The binder covers a largely hydrophobic surface on a DUF4442 domain-containing protein from Sphingobacteriaceae. Helical segments near the target's N-terminus supply much of this surface, with further residues from a strand, several loops and the C-terminal tail. The binder is an 89-residue minibinder that meets the site with three helices.

Target sequence: MKLSNNSLKWLMRFYPPLFFQRIWVKHISKDFKSIEVKINKSLLNKNYNGTIFGGTIFSAADPFYSIMFWQLFRHKSFKVIGWLKSAEIQYKKPGSTDLTLIFSLTEEDVREAEDALTTIGKFEKAYPVEARNKKGELCAMIYTNVWMRRIQPDEHSKAGF

Starting binder sequence: SDDEDRERSYKQFVRLLARLLEDVRADPSSASPSLQDLLMILARAGIAFARAGGATSENMDAAKAEYEQLPPRFYTLDGAIRELERIEQ

Here is the predicted structure of the unmutated complex.
Amino acid sequence: MKLSNNSLKWLMRFYPPLFFQRIWVKHISKDFKSIEVKINKSLLNKNYNGTIFGGTIFSAADPFYSIMFWQLFRHKSFKVIGWLKSAEIQYKKPGSTDLTLIFSLTEEDVREAEDALTTIGKFEKAYPVEARNKKGELCAMIYTNVWMRRIQPDEHSKAGF
Amino acid sequence: SDDEDRERSYKQFVRLLARLLEDVRADPSSASPSLQDLLMILARAGIAFARAGGATSENMDAAKAEYEQLPPRFYTLDGAIRELERIEQ
């Protein structure tokens, strides 16, 4: 399925696992190489100490690099399936305010993934994302290990995210 | 305000989702089975938000209750499209 950046933004905003944790997509670039996400601190995502629950921070990091690649490759002669294979999160400071996460891919990142999918049929790489508070302080450092493969011809009905 | 942006975004979401589901109804091969399931989850969420009075923080408990109690007709493609189009109006 081919989606505009704004269409994808609207769908992700109201996806229940994200919406109910107060995870809000702020911006998706036209080329799908950048996504900005905000976690609104609230009663729905606070931990025992009154700061943003670490699981909510992980939930905000989980889907977006995979979704970016899904849309970046939407026009290719092959289809991809993928997901977050593993992740590491380092909690640096309590999430005492709203948090912002920025996901970005360079042209080199996209080319590397495309080359691997074209030649080997699969690709795996860890991409960083930082969760920063309103003061710009690093509250969490997340490394998301994205895994993708080409869909086999007999699997085309399973393509897409 | 955040509420105005959310309400405007909700209207766009409902309109978009109705159109996407109409495309799936016209051509089921346009979306994988997994994507069709996701679109139907989103449709029921959109319907539940409307039944709860809007997609706001104040309505979250009511929206969850609505979502869990949605009539069977909203689990069908035709029923979901019809209700989304009614909400859009």

Every structure here is a prediction, and every statement about binding is computed from those structures, not measured. Each variant makes one swap in the template, meaning the best design so far, and is compared with it.

Swapping alanine 45 to glutamate, in the binder's second helix, sharply decreases predicted affinity. Ala45 rests against the target's Pro16, whereas the variant cannot be placed reliably on the target. A longer, charged side chain probably fits poorly where a methyl group meets a nonpolar ring.

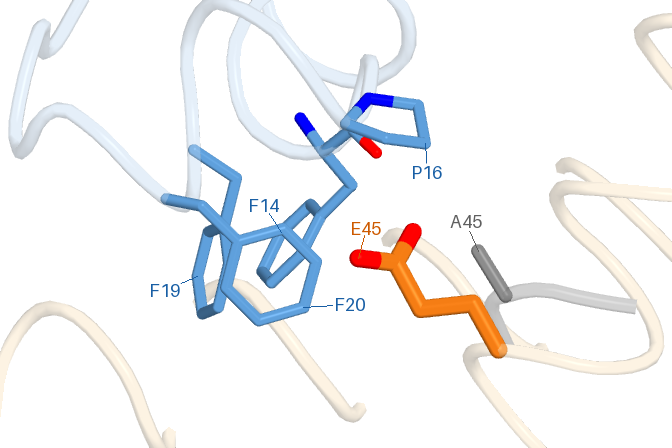
Binder alanine 45 (gray) to glutamate (orange), with target residues Phe14, Pro16, Phe19 and Phe20 in blue. Only one of the repeated predictions is pictured each time, with dashes for its possible hydrogen bonds; the description keeps to bonds found in a majority of the models.

Changing leucine 17 to phenylalanine, in the first helix, is predicted to destabilize the complex severely. Leu17 only grazes the target's Leu11, and no dependable binding mode emerges with Phe17. So slight a contact does not explain the loss, although the larger ring might disturb the binder's own packing.

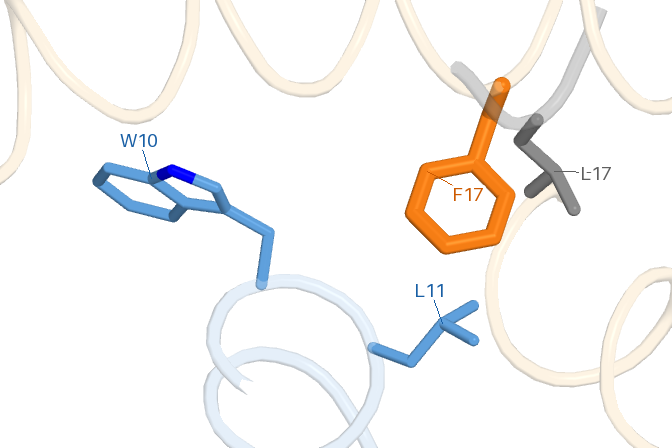
Binder leucine 17 to phenylalanine, beside target residues Trp10 and Leu11.

With the swap of aspartate 5 to glutamate, also in the first helix, predicted affinity increases. Asp5 scarcely reaches the target's Arg13 and Trp24. Glu5 forms salt bridges with the target's Arg13 and Lys26, and both hydrogen-bonds to Trp24 and lies against it. The charge is unchanged, so the extra methylene probably supplies the necessary reach. Although binder Ala55 loses contact with the target's Phe14, this variant becomes the template.

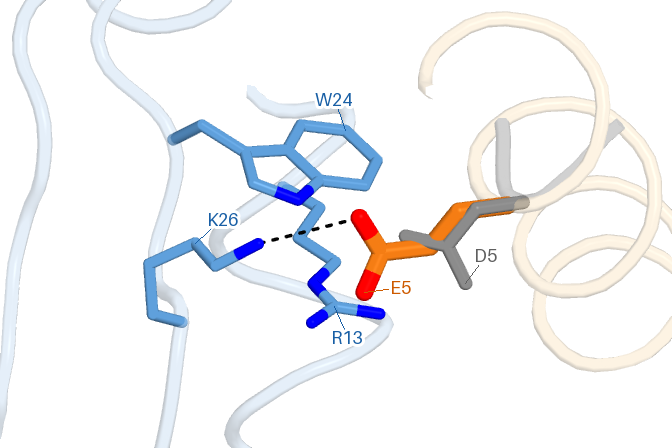
Binder aspartate 5 to glutamate, with target residues Arg13, Trp24 and Lys26.

The swap of alanine 45 to glutamate, now made alongside Glu5, again greatly decreases predicted affinity. The template holds Ala45 against the target's Pro16, but the variant's placement is uncertain. The gain in the first helix evidently cannot compensate.

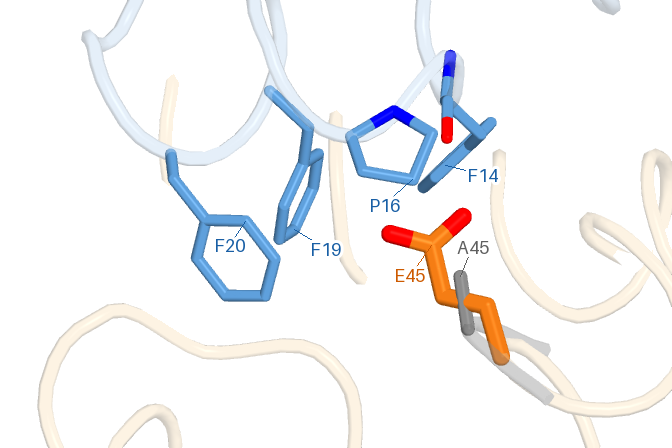
Alanine 45 to glutamate in the Glu5 binder, with target residues Phe14, Pro16, Phe19 and Phe20.

Changing leucine 16 to glycine, in the first helix, leaves predicted affinity about the same. Leu16 touches the target's Ser7 and Leu11, while glycine makes no lasting contact. The binder shifts, and Glu5 loses its salt bridges and its packing with the target's Trp24. Meanwhile, binder Arg6 and Tyr10 settle against the target's Trp10, and binder Ser9 hydrogen-bonds to it. These gains may offset the losses. The template keeps Leu16.

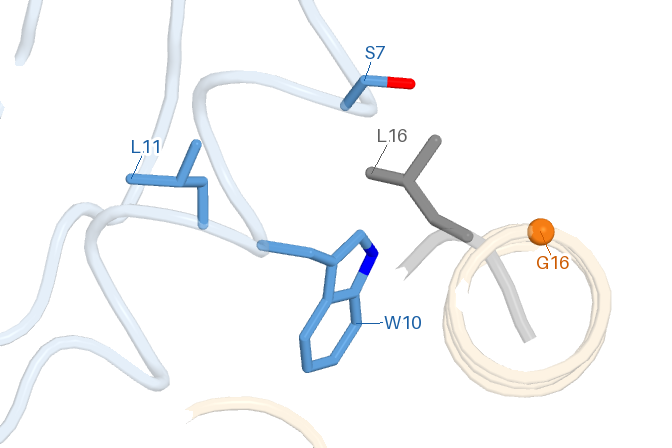
Binder leucine 16 to glycine, near target residues Ser7, Trp10 and Leu11.

Swapping alanine 45 to lysine is predicted to destabilize the complex greatly. As with glutamate, replacing the methyl group beside the target's Pro16 leaves no trustworthy bound arrangement. Since both charges fare badly, the likely difficulty is bulk or the burial of a charge of either sign.

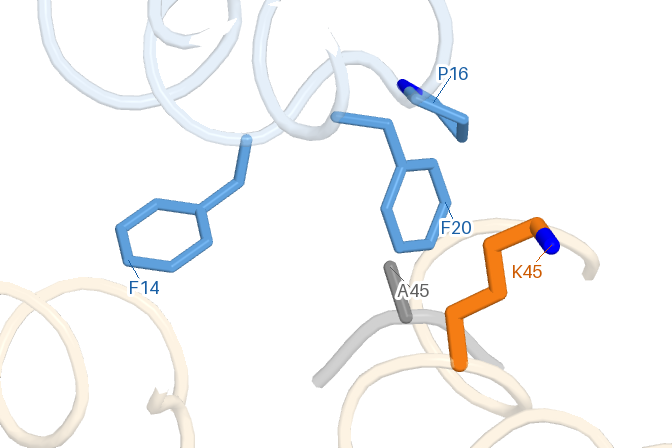
Binder alanine 45 to lysine, with target residues Phe14, Pro16 and Phe20.

On changing proline 33 to tyrosine, in the second helix, predicted affinity decreases steeply. Pro33 touches the target's Ser157 in the starting design but has no consistent partner in the current template. Tyr33 has none either, yet the binder docks differently. Direct contacts offer no explanation, though proline may help set the local backbone shape.

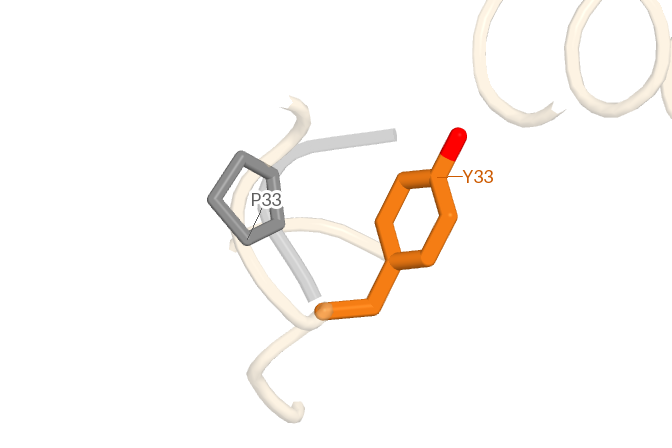
Binder proline 33 to tyrosine, with the template superimposed on the variant's pose and no target residue near enough to draw.

The swap of glutamate 5 to isoleucine brings a large decrease in predicted affinity. Ile5 maintains none of glutamate's interactions with the target's Arg13, Trp24 and Lys26, and a new contact between binder Leu39 and the target's Met1 does not make up the difference. A branched hydrocarbon appears ill suited to this basic patch.

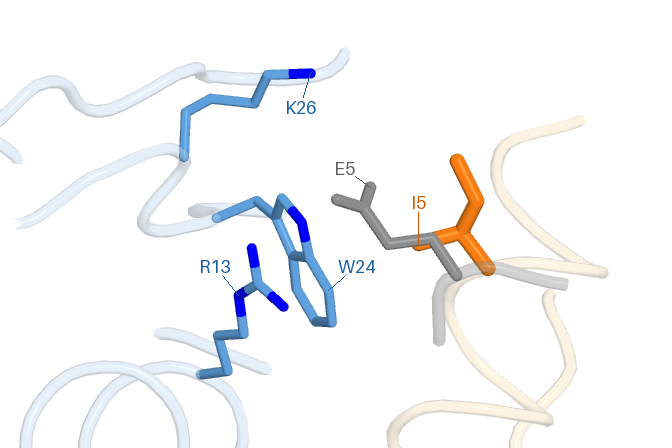
Binder glutamate 5 to isoleucine, with target residues Arg13, Trp24 and Lys26.

Changing glutamate 5 to glutamine is likewise predicted to destabilize the complex strongly. Gln5 merely brushes the target's Trp24, and the salt bridges to Arg13 and Lys26 disappear. Glutamine has glutamate's length without its charge, and aspartate its charge without its length, which suggests that this position needs both.

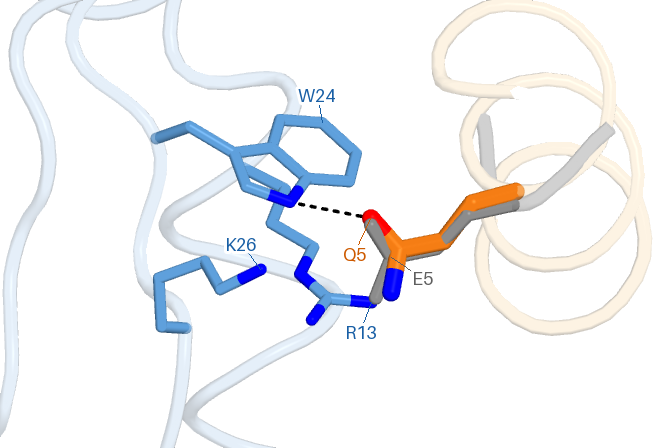
Binder glutamate 5 to glutamine, with target residues Arg13, Trp24 and Lys26.

Swapping leucine 42 to tyrosine, in the second helix, decreases predicted affinity by a wide margin. Tyr42 retains leucine's contacts with the target's Leu11 and Tyr15 and adds Phe14, but the binder moves. Its Ser9 and Tyr10 engage the target's Trp10, and its Phe13 meets the target's Ser7, while Glu5 loses its salt bridges and its packing with Trp24. The bulkier ring may force this shift. Because the Gly16 variant tolerates similar losses at Glu5, crowding or a poorly accommodated hydroxyl may also contribute.

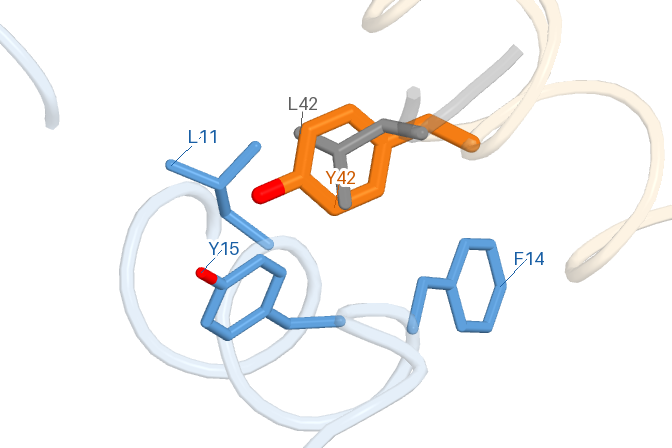
Binder leucine 42 to tyrosine, with target residues Leu11, Phe14 and Tyr15.

Changing leucine 35 to glutamate, in the same helix, is predicted to stabilize the complex. Leu35 simply lies against the target's Met1. Glu35 keeps that contact, adds packing with the target's Trp70, and hydrogen-bonds to both Trp70 and the Met1 backbone. Its methylenes apparently preserve nonpolar contact while its carboxylate accepts hydrogen bonds that leucine cannot. Elsewhere, binder Leu20 trades the target's Met1 for Leu3, and binder Leu39 and Ile41 gain contacts with the target's Met1 and Tyr15, respectively. This variant, carrying Glu5 and Glu35, becomes the template.

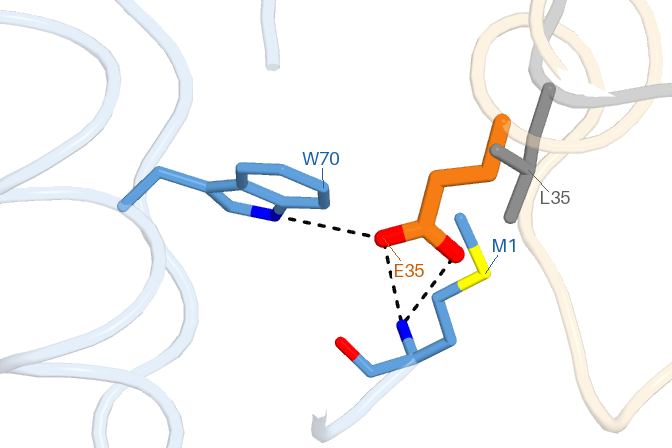
Binder leucine 35 to glutamate, with target residues Met1 and Trp70.

With the swap of alanine 45 to leucine, predicted affinity decreases sharply. Leu45 still meets the target's Pro16, but binder Ile41 loses the target's Tyr15 and Pro16, and binder Phe13 loses the target's Trp10. A new hydrogen bond from binder Ser34 to the backbone of the target's Ala159 does not compensate. Leucine is uncharged, so excess size is the simplest explanation for every replacement tried here.

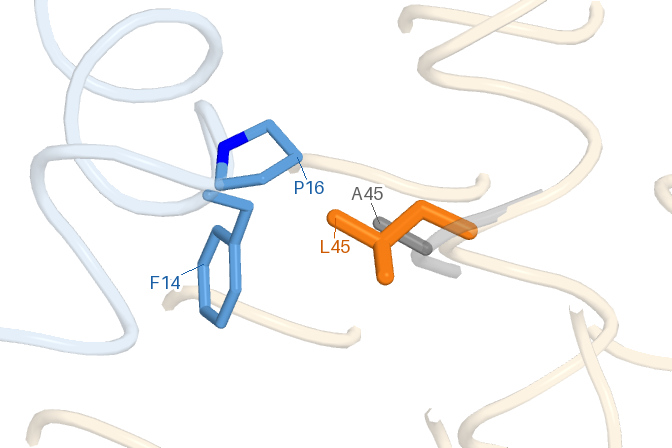
Binder alanine 45 to leucine, beside target residues Phe14 and Pro16.

Swapping leucine 39 to arginine, in the second helix, is predicted to destabilize the complex severely. Leu39 leans on the target's Met1, whereas the variant finds no convincing placement. A long, positive side chain may be hard to accommodate between that methionine and the target's C-terminal tail, which includes Lys158.

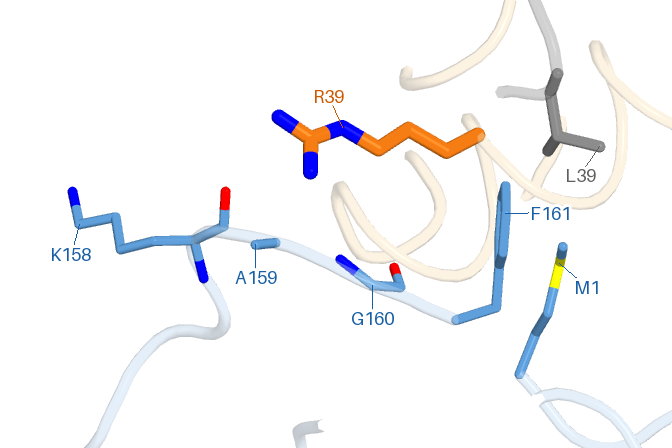
Binder leucine 39 to arginine, superimposed on the template's pose, with target residues Met1, Lys158, Ala159, Gly160 and Phe161.

Changing glutamine 12 to glutamate, in the first helix, has little effect on predicted affinity. Both side chains lie against the target's Trp10, suggesting that their shared shape matters more than charge. The template retains Gln12.

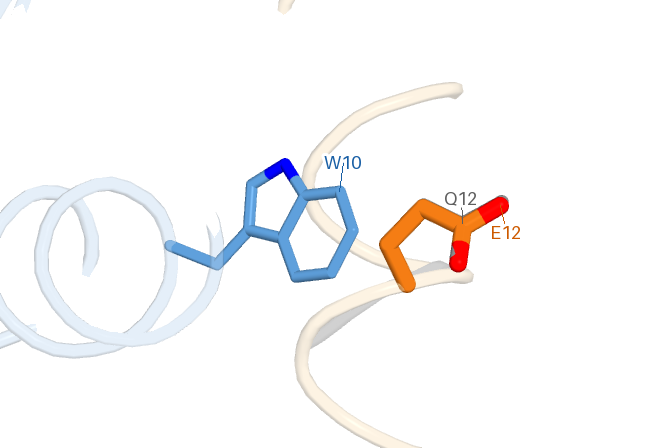
Binder glutamine 12 to glutamate, beside target residue Trp10.

After the swap of methionine 60 to isoleucine, in the third helix, predicted affinity holds roughly steady. Either residue contacts the target's Phe19, Phe20, Arg22 and Leu44, so this patch seems to accept both flexible and branched nonpolar side chains of similar size. Met60 stays in the template.

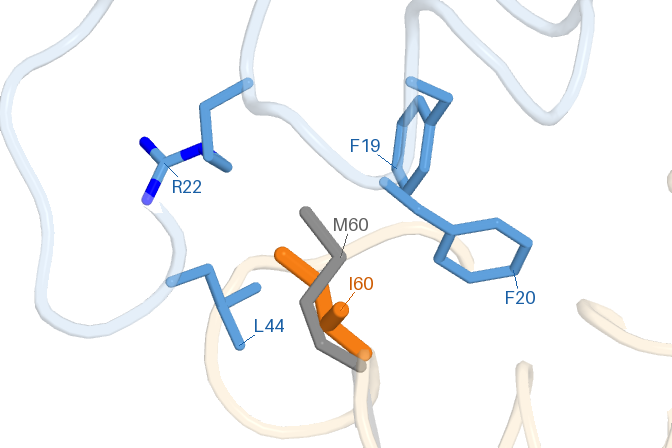
Binder methionine 60 to isoleucine, with target residues Phe19, Phe20, Arg22 and Leu44.

Changing leucine 39 to isoleucine decreases predicted affinity, though less than arginine does. Ile39 preserves the contact with the target's Met1, but binder Ile41 loses the target's Tyr15. Branching nearer the backbone may alter local packing, implying that shape matters here as well as hydrophobicity. The swap is not kept.

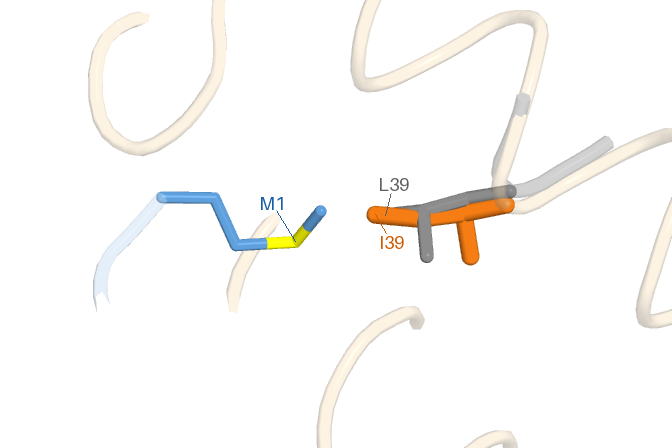
Binder leucine 39 to isoleucine, beside target residue Met1.

The best design in the series combines aspartate 5 to glutamate with leucine 35 to glutamate. Its predicted affinity is far higher than that of the starting design, and its interface is modelled with confidence.

Final binder sequence: SDDEERERSYKQFVRLLARLLEDVRADPSSASPSEQDLLMILARAGIAFARAGGATSENMDAAKAEYEQLPPRFYTLDGAIRELERIEQ

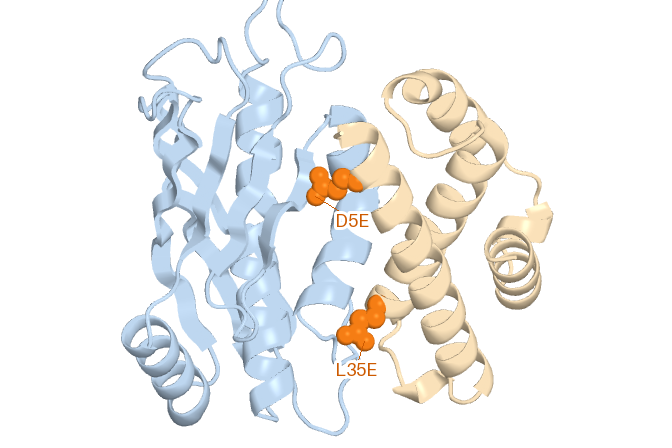
The whole final complex, with the target in pale blue, the binder in pale orange, and the swapped side chains Glu5 and Glu35 as orange spheres.

Against this target, the predictions favor a closely fitted hydrophobic center flanked by glutamates. In the center, binder Tyr10, Phe13, Leu42 and Phe49 together cover the target's Trp10, Leu11, Phe14, Tyr15, Phe19 and Phe20, while binder Ile41 and Ala45 meet the target's Pro16. On one flank, position 5 does best with a negative charge that reaches the target's Arg13 and Lys26. On the other, position 35 benefits from a side chain that can both pack against and hydrogen-bond to the target's Met1 and Trp70.

The predictions also favor a small alanine at binder position 45, leucines at 17, 39 and 42, and proline at 33. Positions 12 and 60 tolerate the conservative swaps tried, and position 16 tolerates glycine with a shift in the binder's placement. They disfavor added bulk at 17, 42 or 45, arginine or isoleucine at 39, tyrosine at 33, and a shorter or uncharged side chain at 5.